Q: The target is an Fe/B12 periplasmic-binding domain-containing protein from a marine sediment metagenome.

Target sequence: MEKIIELEPDLILTLKGMEEAVKEFENFGIAVYTLDANKIENVLEDIEEIGQLTNRVEKAEELTSEMQEKIDEIKTLVADVSDEEKPKVFYMVWNEPIMSAGKGTFINNLIEQVNGINIVAYDDLEGWLVYSLEKLIEHNPDVIIAPKSLAPTSGTITADERFSSIKAVLENRVVVVDDDPVSRIGPRIVEGFKQIAQALYPDIEF

Starting nanobody: EVQLVESGGGLVQAGGSLRLSCVASGIKFGHTIYAWYRQPPGNERDWVATIYGESTNYADSVKGRFTVSRDNAKNTLYLQMNSLEPEDTATYYCWDAFNKIWGQGTLVTVSS

A: The structures and binding effects described here may be plausible, but they are computed, not measured.

Q: Numbering each chain sequentially, what does Gly30 to Glu do in the nanobody's CDR1?

A: Predicted binding is greatly reduced. Gly30 only grazes the target's Glu2, and with glutamate in its place the nanobody cannot be positioned reliably. Repulsion between the acids or the loss of glycine's backbone freedom could be responsible. The starting nanobody remains the working design.

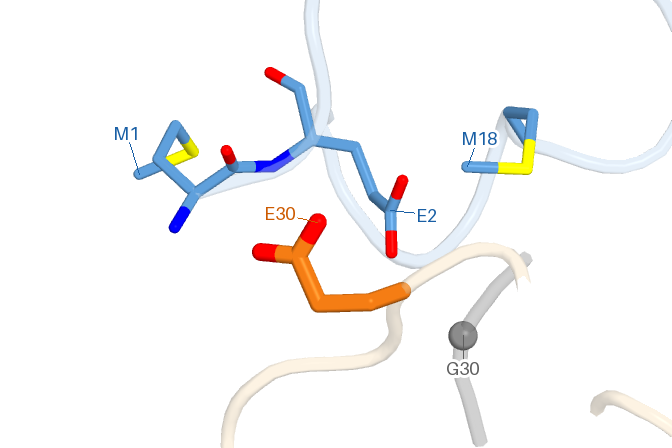
Gly30 to Glu is overlaid on the earlier pose, with the old residue in gray, the new in orange, and target Met1, Glu2 and Met18 in blue. The close-ups each come from a single predicted structure, whose polar contacts are dashed; the text goes by what most predictions agree on, which may be fewer bonds.

Q: What about Gly53 to Gln, in CDR2?

A: This improves predicted binding. Glycine makes no lasting contact, whereas glutamine lies against the target's Trp128 and hydrogen-bonds to it. A long polar side chain seems to reach surface that was going unused. Gln53 joins the working design.

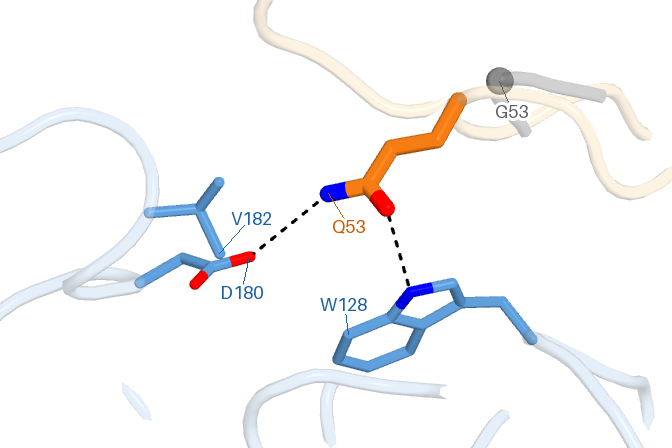
Gly53 to Gln is shown with target Trp128, Asp180 and Val182.

Q: And Ser55 to Asp, in the same loop?

A: Predicted binding is improved, and the substitution is kept. Like serine, aspartate rests against target Trp128 and hydrogen-bonds to its backbone, but it also touches target Gly127. The added contact may help, as may the carboxylate's strength as a hydrogen-bond acceptor.

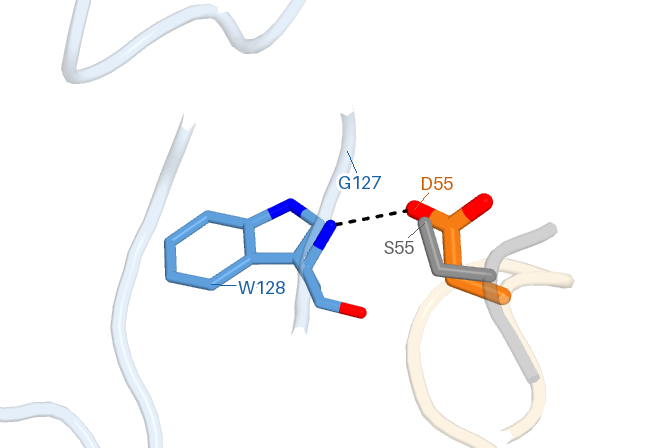
Ser55 to Asp is shown with target Gly127 and Trp128.

Q: How does Tyr52 to Phe fare, also in CDR2?

A: It reduces predicted binding, so the working design stands. Tyrosine sits against target Val93 and Trp128 and hydrogen-bonds to Asp180. Phenylalanine, lacking the hydroxyl, keeps only Trp128, which probably accounts for the drop. The pose also shifts, with the nanobody's Trp95 gaining contact with target Trp94 as its Phe98 loses it.

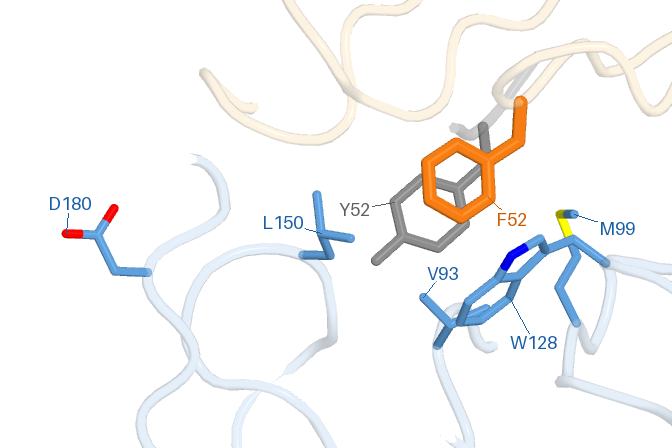
Tyr52 to Phe is shown with target Val93, Met99, Trp128, Leu150 and Asp180.

Q: What if Gly30 to Glu and Tyr52 to Phe are combined with Phe98 to Met in CDR3?

A: Predicted binding is sharply reduced, and none is adopted. Beforehand, Gly30 has no stable partner, Tyr52 has the contacts just described, and Phe98 meets target Val93, Trp94 and Ser149. Afterward, there is no trustworthy pose to inspect. Glu30 is a suspect, since it had the same effect alone.

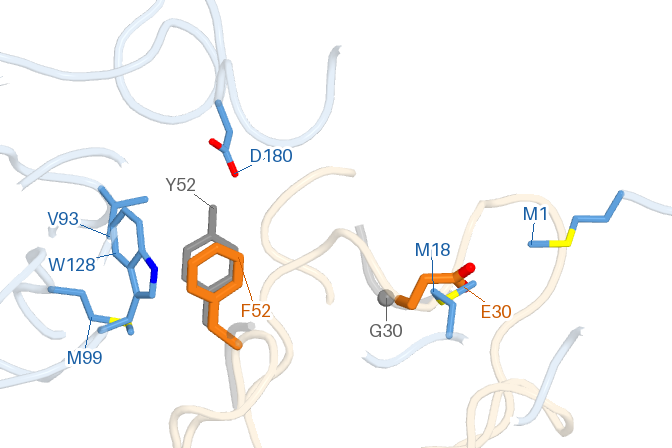
Tyr52 to Phe and Gly30 to Glu are overlaid on the earlier pose, with target residues including Met18, Val93, Trp128 and Asp180.

Q: What comes of His31 to Gly in CDR1, with Thr50 to Val and Tyr52 to Phe in CDR2?

A: Together they improve predicted binding, and all three enter the working design. His31 only brushed target Ser183. Now the pose shifts, and the backbones of the nanobody's Gly30, Gly31 and Thr32 hydrogen-bond to Glu20 on a target helix. Val50 keeps threonine's contact with target Met99 and adds Pro97, both nonpolar partners suited to valine. Phe52 holds target Val93 and Trp128 without the bond to Asp180.

In exchange, the nanobody's Gln53, Asn72 and Phe98 lose contacts with target Trp128, Gly17 and Trp94, respectively. Glycine may let CDR1 settle around Glu20, but no single substitution can take the credit. Phe52, unfavorable alone, is at least tolerated in this company.

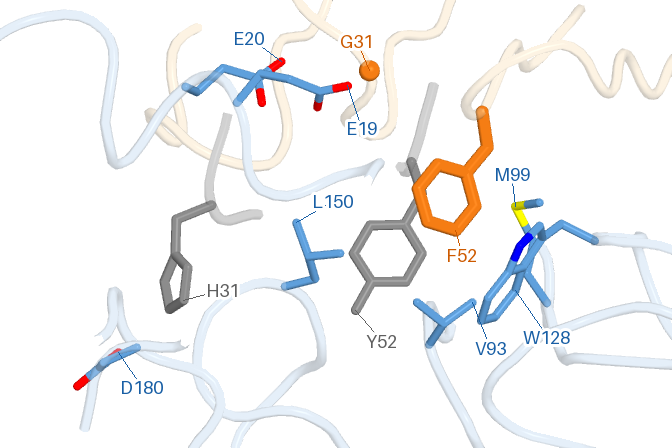
Tyr52 to Phe and His31 to Gly are shown with target residues including Glu20, Val93, Trp128 and Asp180.

Q: How about Gly30 to Glu, with Ala97 to Arg and Phe98 to Met in CDR3?

A: This design has greatly reduced predicted binding and is set aside. Glu30 puts a negative charge beside target Glu20, a likely repulsion, and CDR1's backbone bonds to that residue disappear. Arg97 keeps alanine's contact with target Trp94 and adds hydrogen bonds to Ser149 and the Val93 backbone. Met98 loses phenylalanine's hold on target Glu20, Ala21 and Leu150. The three effects cannot be separated here.

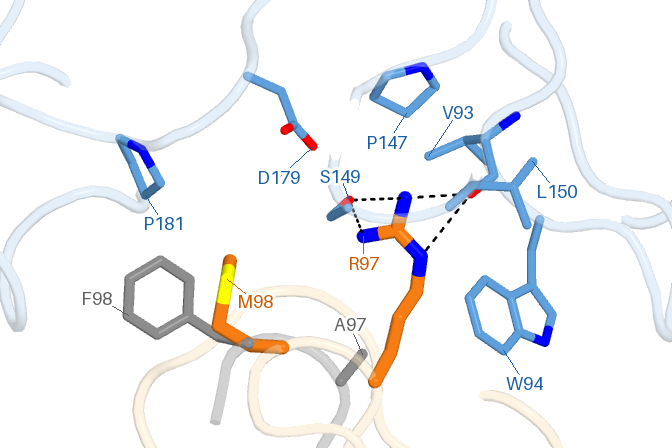
Ala97 to Arg and Phe98 to Met are shown with target residues including Val93, Trp94, Ser149 and Leu150.

Q: And Gln53 to Ala, Ala97 to Phe and Phe98 to Tyr together?

A: Predicted binding is much reduced, so nothing carries forward. Ala53 scarcely reaches target Lys16, where glutamine had rested. Phe97 still meets target Trp94, while Tyr98 retains only target Ala21. The nanobody's Gly31 and Thr32 lose their bonds to target Glu20, and its Ile33 leaves Trp94. Extra bulk in CDR3 may unsettle CDR1, though shortening residue 53 could also contribute.

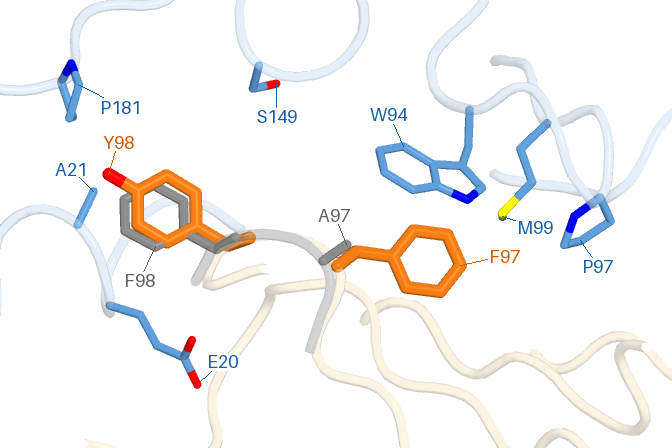
Phe98 to Tyr and Ala97 to Phe are shown with target residues including Glu20, Ala21 and Trp94.

Q: What does Ala97 to Arg do alone?

A: Even alone, it greatly reduces predicted binding, and Ala97 stays. Arginine again touches target Trp94 and bonds to Ser149 and the Val93 backbone. However, the nanobody's Phe52 loses Val93, and its Lys100 loses a bond to the Ser149 backbone. The long side chain appears to win its contacts at the expense of existing ones.

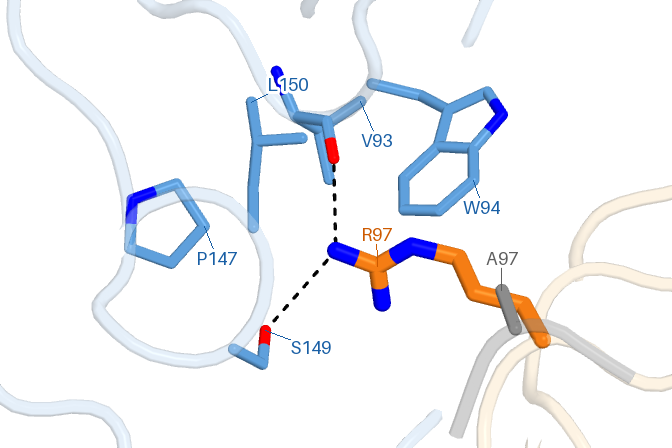
Ala97 to Arg is shown with target Val93, Trp94, Pro147, Ser149 and Leu150.

Q: What is the effect of Ile33 to Leu, in CDR1?

A: Predicted binding is essentially unchanged. Isoleucine touches target Val93 and Trp94, and leucine only Trp94. Meanwhile, the nanobody's Gly31 gains a backbone bond to target Glu19 and its Phe98 reaches target Ser149, perhaps offsetting the loss. The working design keeps Ile33.

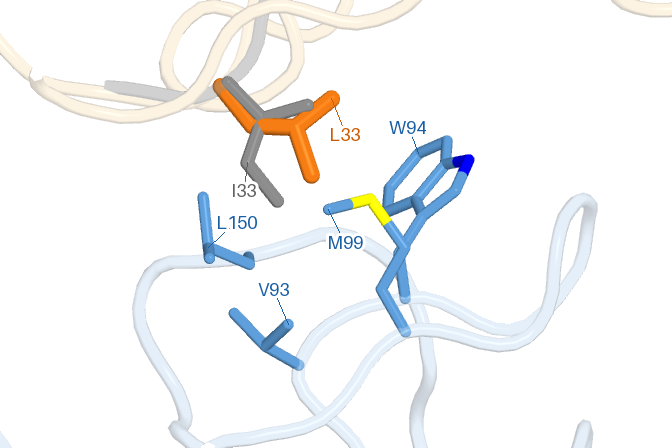
Ile33 to Leu is shown with target Val93, Trp94, Met99 and Leu150.

Q: And Val50 to Tyr?

A: Predicted binding is severely reduced, so valine remains. It fits against target Pro97 and Met99, whereas the tyrosine design finds no dependable placement. The ring is probably too large for that space.

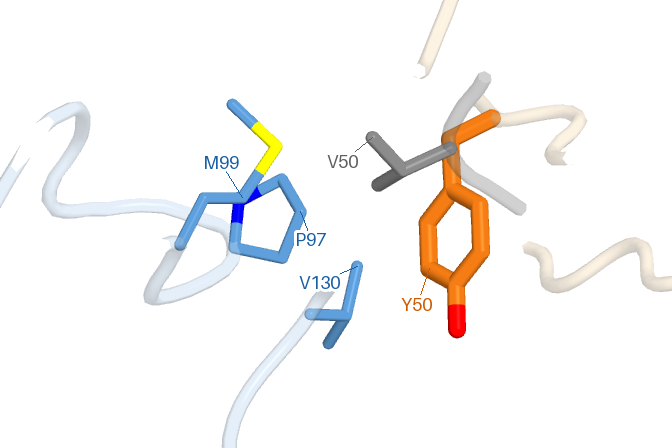
Val50 to Tyr is shown with target Pro97, Met99 and Val130.

Q: What happens with Gln53 to Asp?

A: The substitution reduces predicted binding and is dropped. Glutamine leans on target Lys16, but the shorter aspartate makes no steady contact, despite carrying the opposite charge to lysine. CDR1's backbone bonds to target Glu20 also vanish. Reach may matter more than charge here.

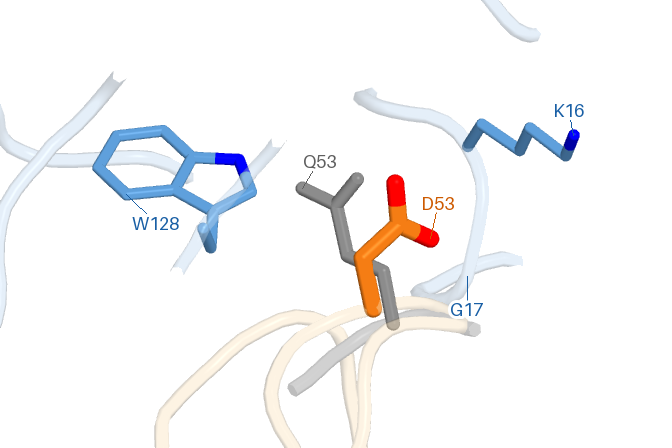
Gln53 to Asp is shown with target Lys16, Gly17 and Trp128.

Q: How does Ala97 to Val turn out?

A: Predicted binding is greatly reduced, and alanine is retained. Both side chains touch target Trp94, but with valine CDR1 loses its backbone bonds to target Glu20. Taken with the arginine and phenylalanine designs, this suggests that position 97 has little room beyond a methyl group.

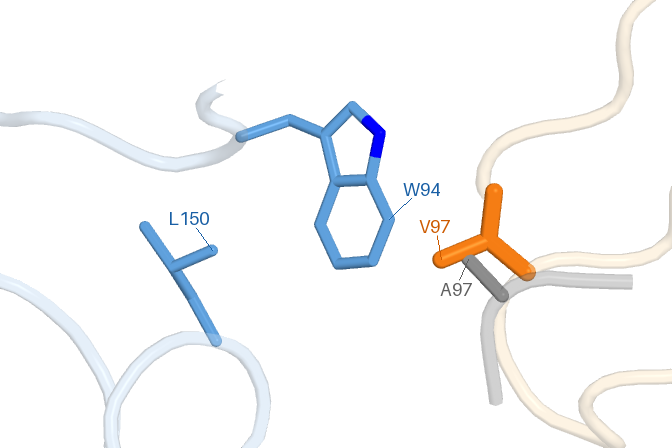
Ala97 to Val is shown with target Trp94 and Leu150.

Q: What about Asp55 to Met?

A: With methionine, predicted binding is reduced. It spreads over target Met99, Trp128 and Leu129 but gives up aspartate's bond to the Trp128 backbone. The nanobody's Trp47 and Phe52 gain contacts, while its Gly31 and Thr32 lose their bonds to target Glu20. The added packing apparently cannot replace those hydrogen bonds, and Asp55 stays.

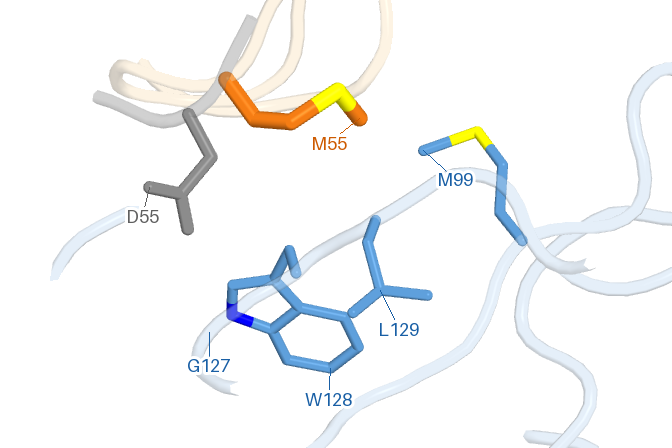
Asp55 to Met is shown with target Met99, Gly127, Trp128 and Leu129.

Q: And Val50 to Leu?

A: Predicted binding is reduced, leaving Val50 in place. Both residues touch target Pro97 and Met99, so their own contacts do not explain it. Elsewhere, the nanobody's Ile33 loses target Val93, although its Phe52 gains Met99 and its Asp46 is no longer near the like-charged target Glu96. The larger side chain may disturb the surrounding fit.

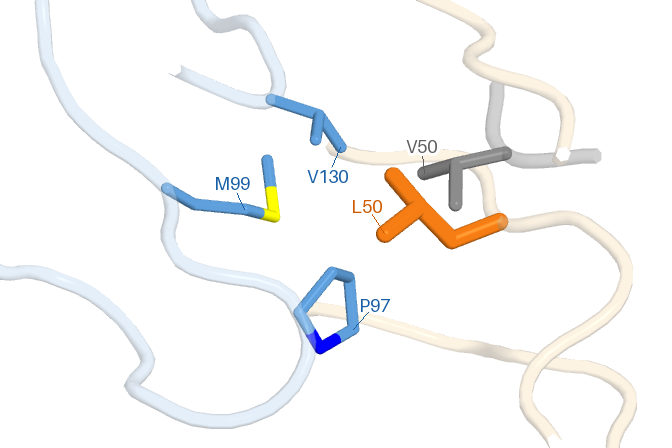
Val50 to Leu is shown with target Pro97, Met99 and Val130.

Q: What does Tyr34 to Arg do in CDR1?

A: It reduces predicted binding and is not kept. Tyrosine hydrogen-bonds to target Glu20. Arginine could in principle pair with that acid, yet it finds no stable partner, and the backbone bonds from nanobody residues 30 to 32 go too. The tyrosine may help hold the loop in position.

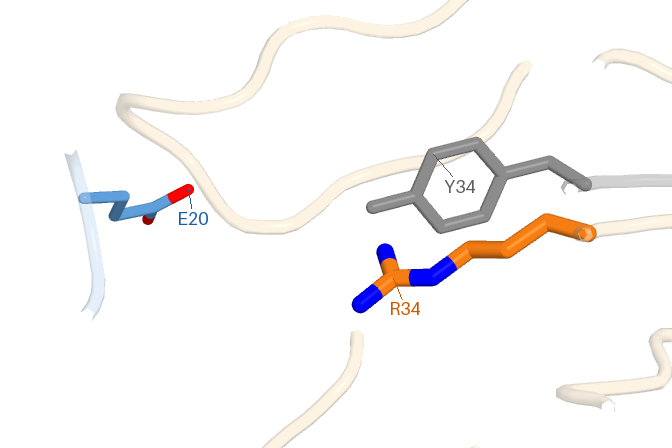
Tyr34 to Arg is shown with target Glu20.

Q: Which design is best overall?

A: The one carrying His31 to Gly, Thr50 to Val, Tyr52 to Phe, Gly53 to Gln and Ser55 to Asp. Its predicted binding is greatly improved over the start, and its interface is modelled with moderate confidence.

Its sequence: EVQLVESGGGLVQAGGSLRLSCVASGIKFGGTIYAWYRQPPGNERDWVAVIFQEDTNYADSVKGRFTVSRDNAKNTLYLQMNSLEPEDTATYYCWDAFNKIWGQGTLVTVSS

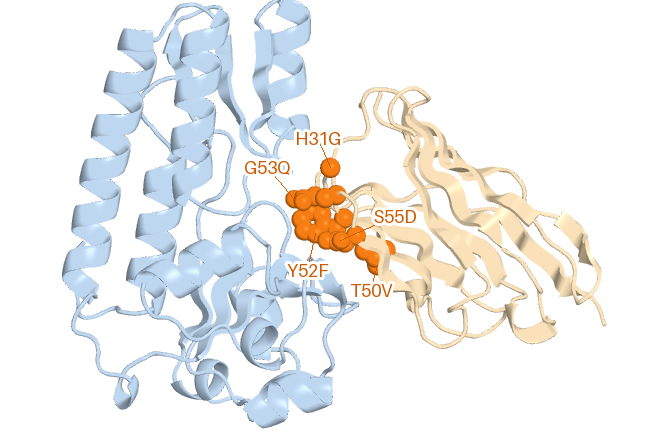
The whole complex is shown with the target in pale blue, the nanobody in pale orange and the side chains that differ from the start as orange spheres.

Q: What does this target want from a binder?

A: The predictions favor nonpolar side chains of fitting size over the target's strands: Ile33 on Val93 and Trp94, Val50 on Pro97 and Met99, an aromatic residue 52 on Val93 and Trp128, Trp47 on Pro97 and Val130, and Trp95 and a small Ala97 on Trp94.

Around that patch they favor hydrogen bonds to the target's backbone from Tyr37, Asp55, Asn57 and Lys100, with a long polar Gln53 reaching target Lys16. They also favor surrounding target Glu20 with the backbones of Gly30, Gly31 and Thr32 and the side chains of Tyr34 and Phe98.

They argue against glutamate at binder position 30, arginine at 34, aspartate at 53, methionine at 55, and side chains larger than valine at 50 or alanine at 97. New contacts tend not to improve predicted binding when they cost CDR1 its hold on the target's Glu20.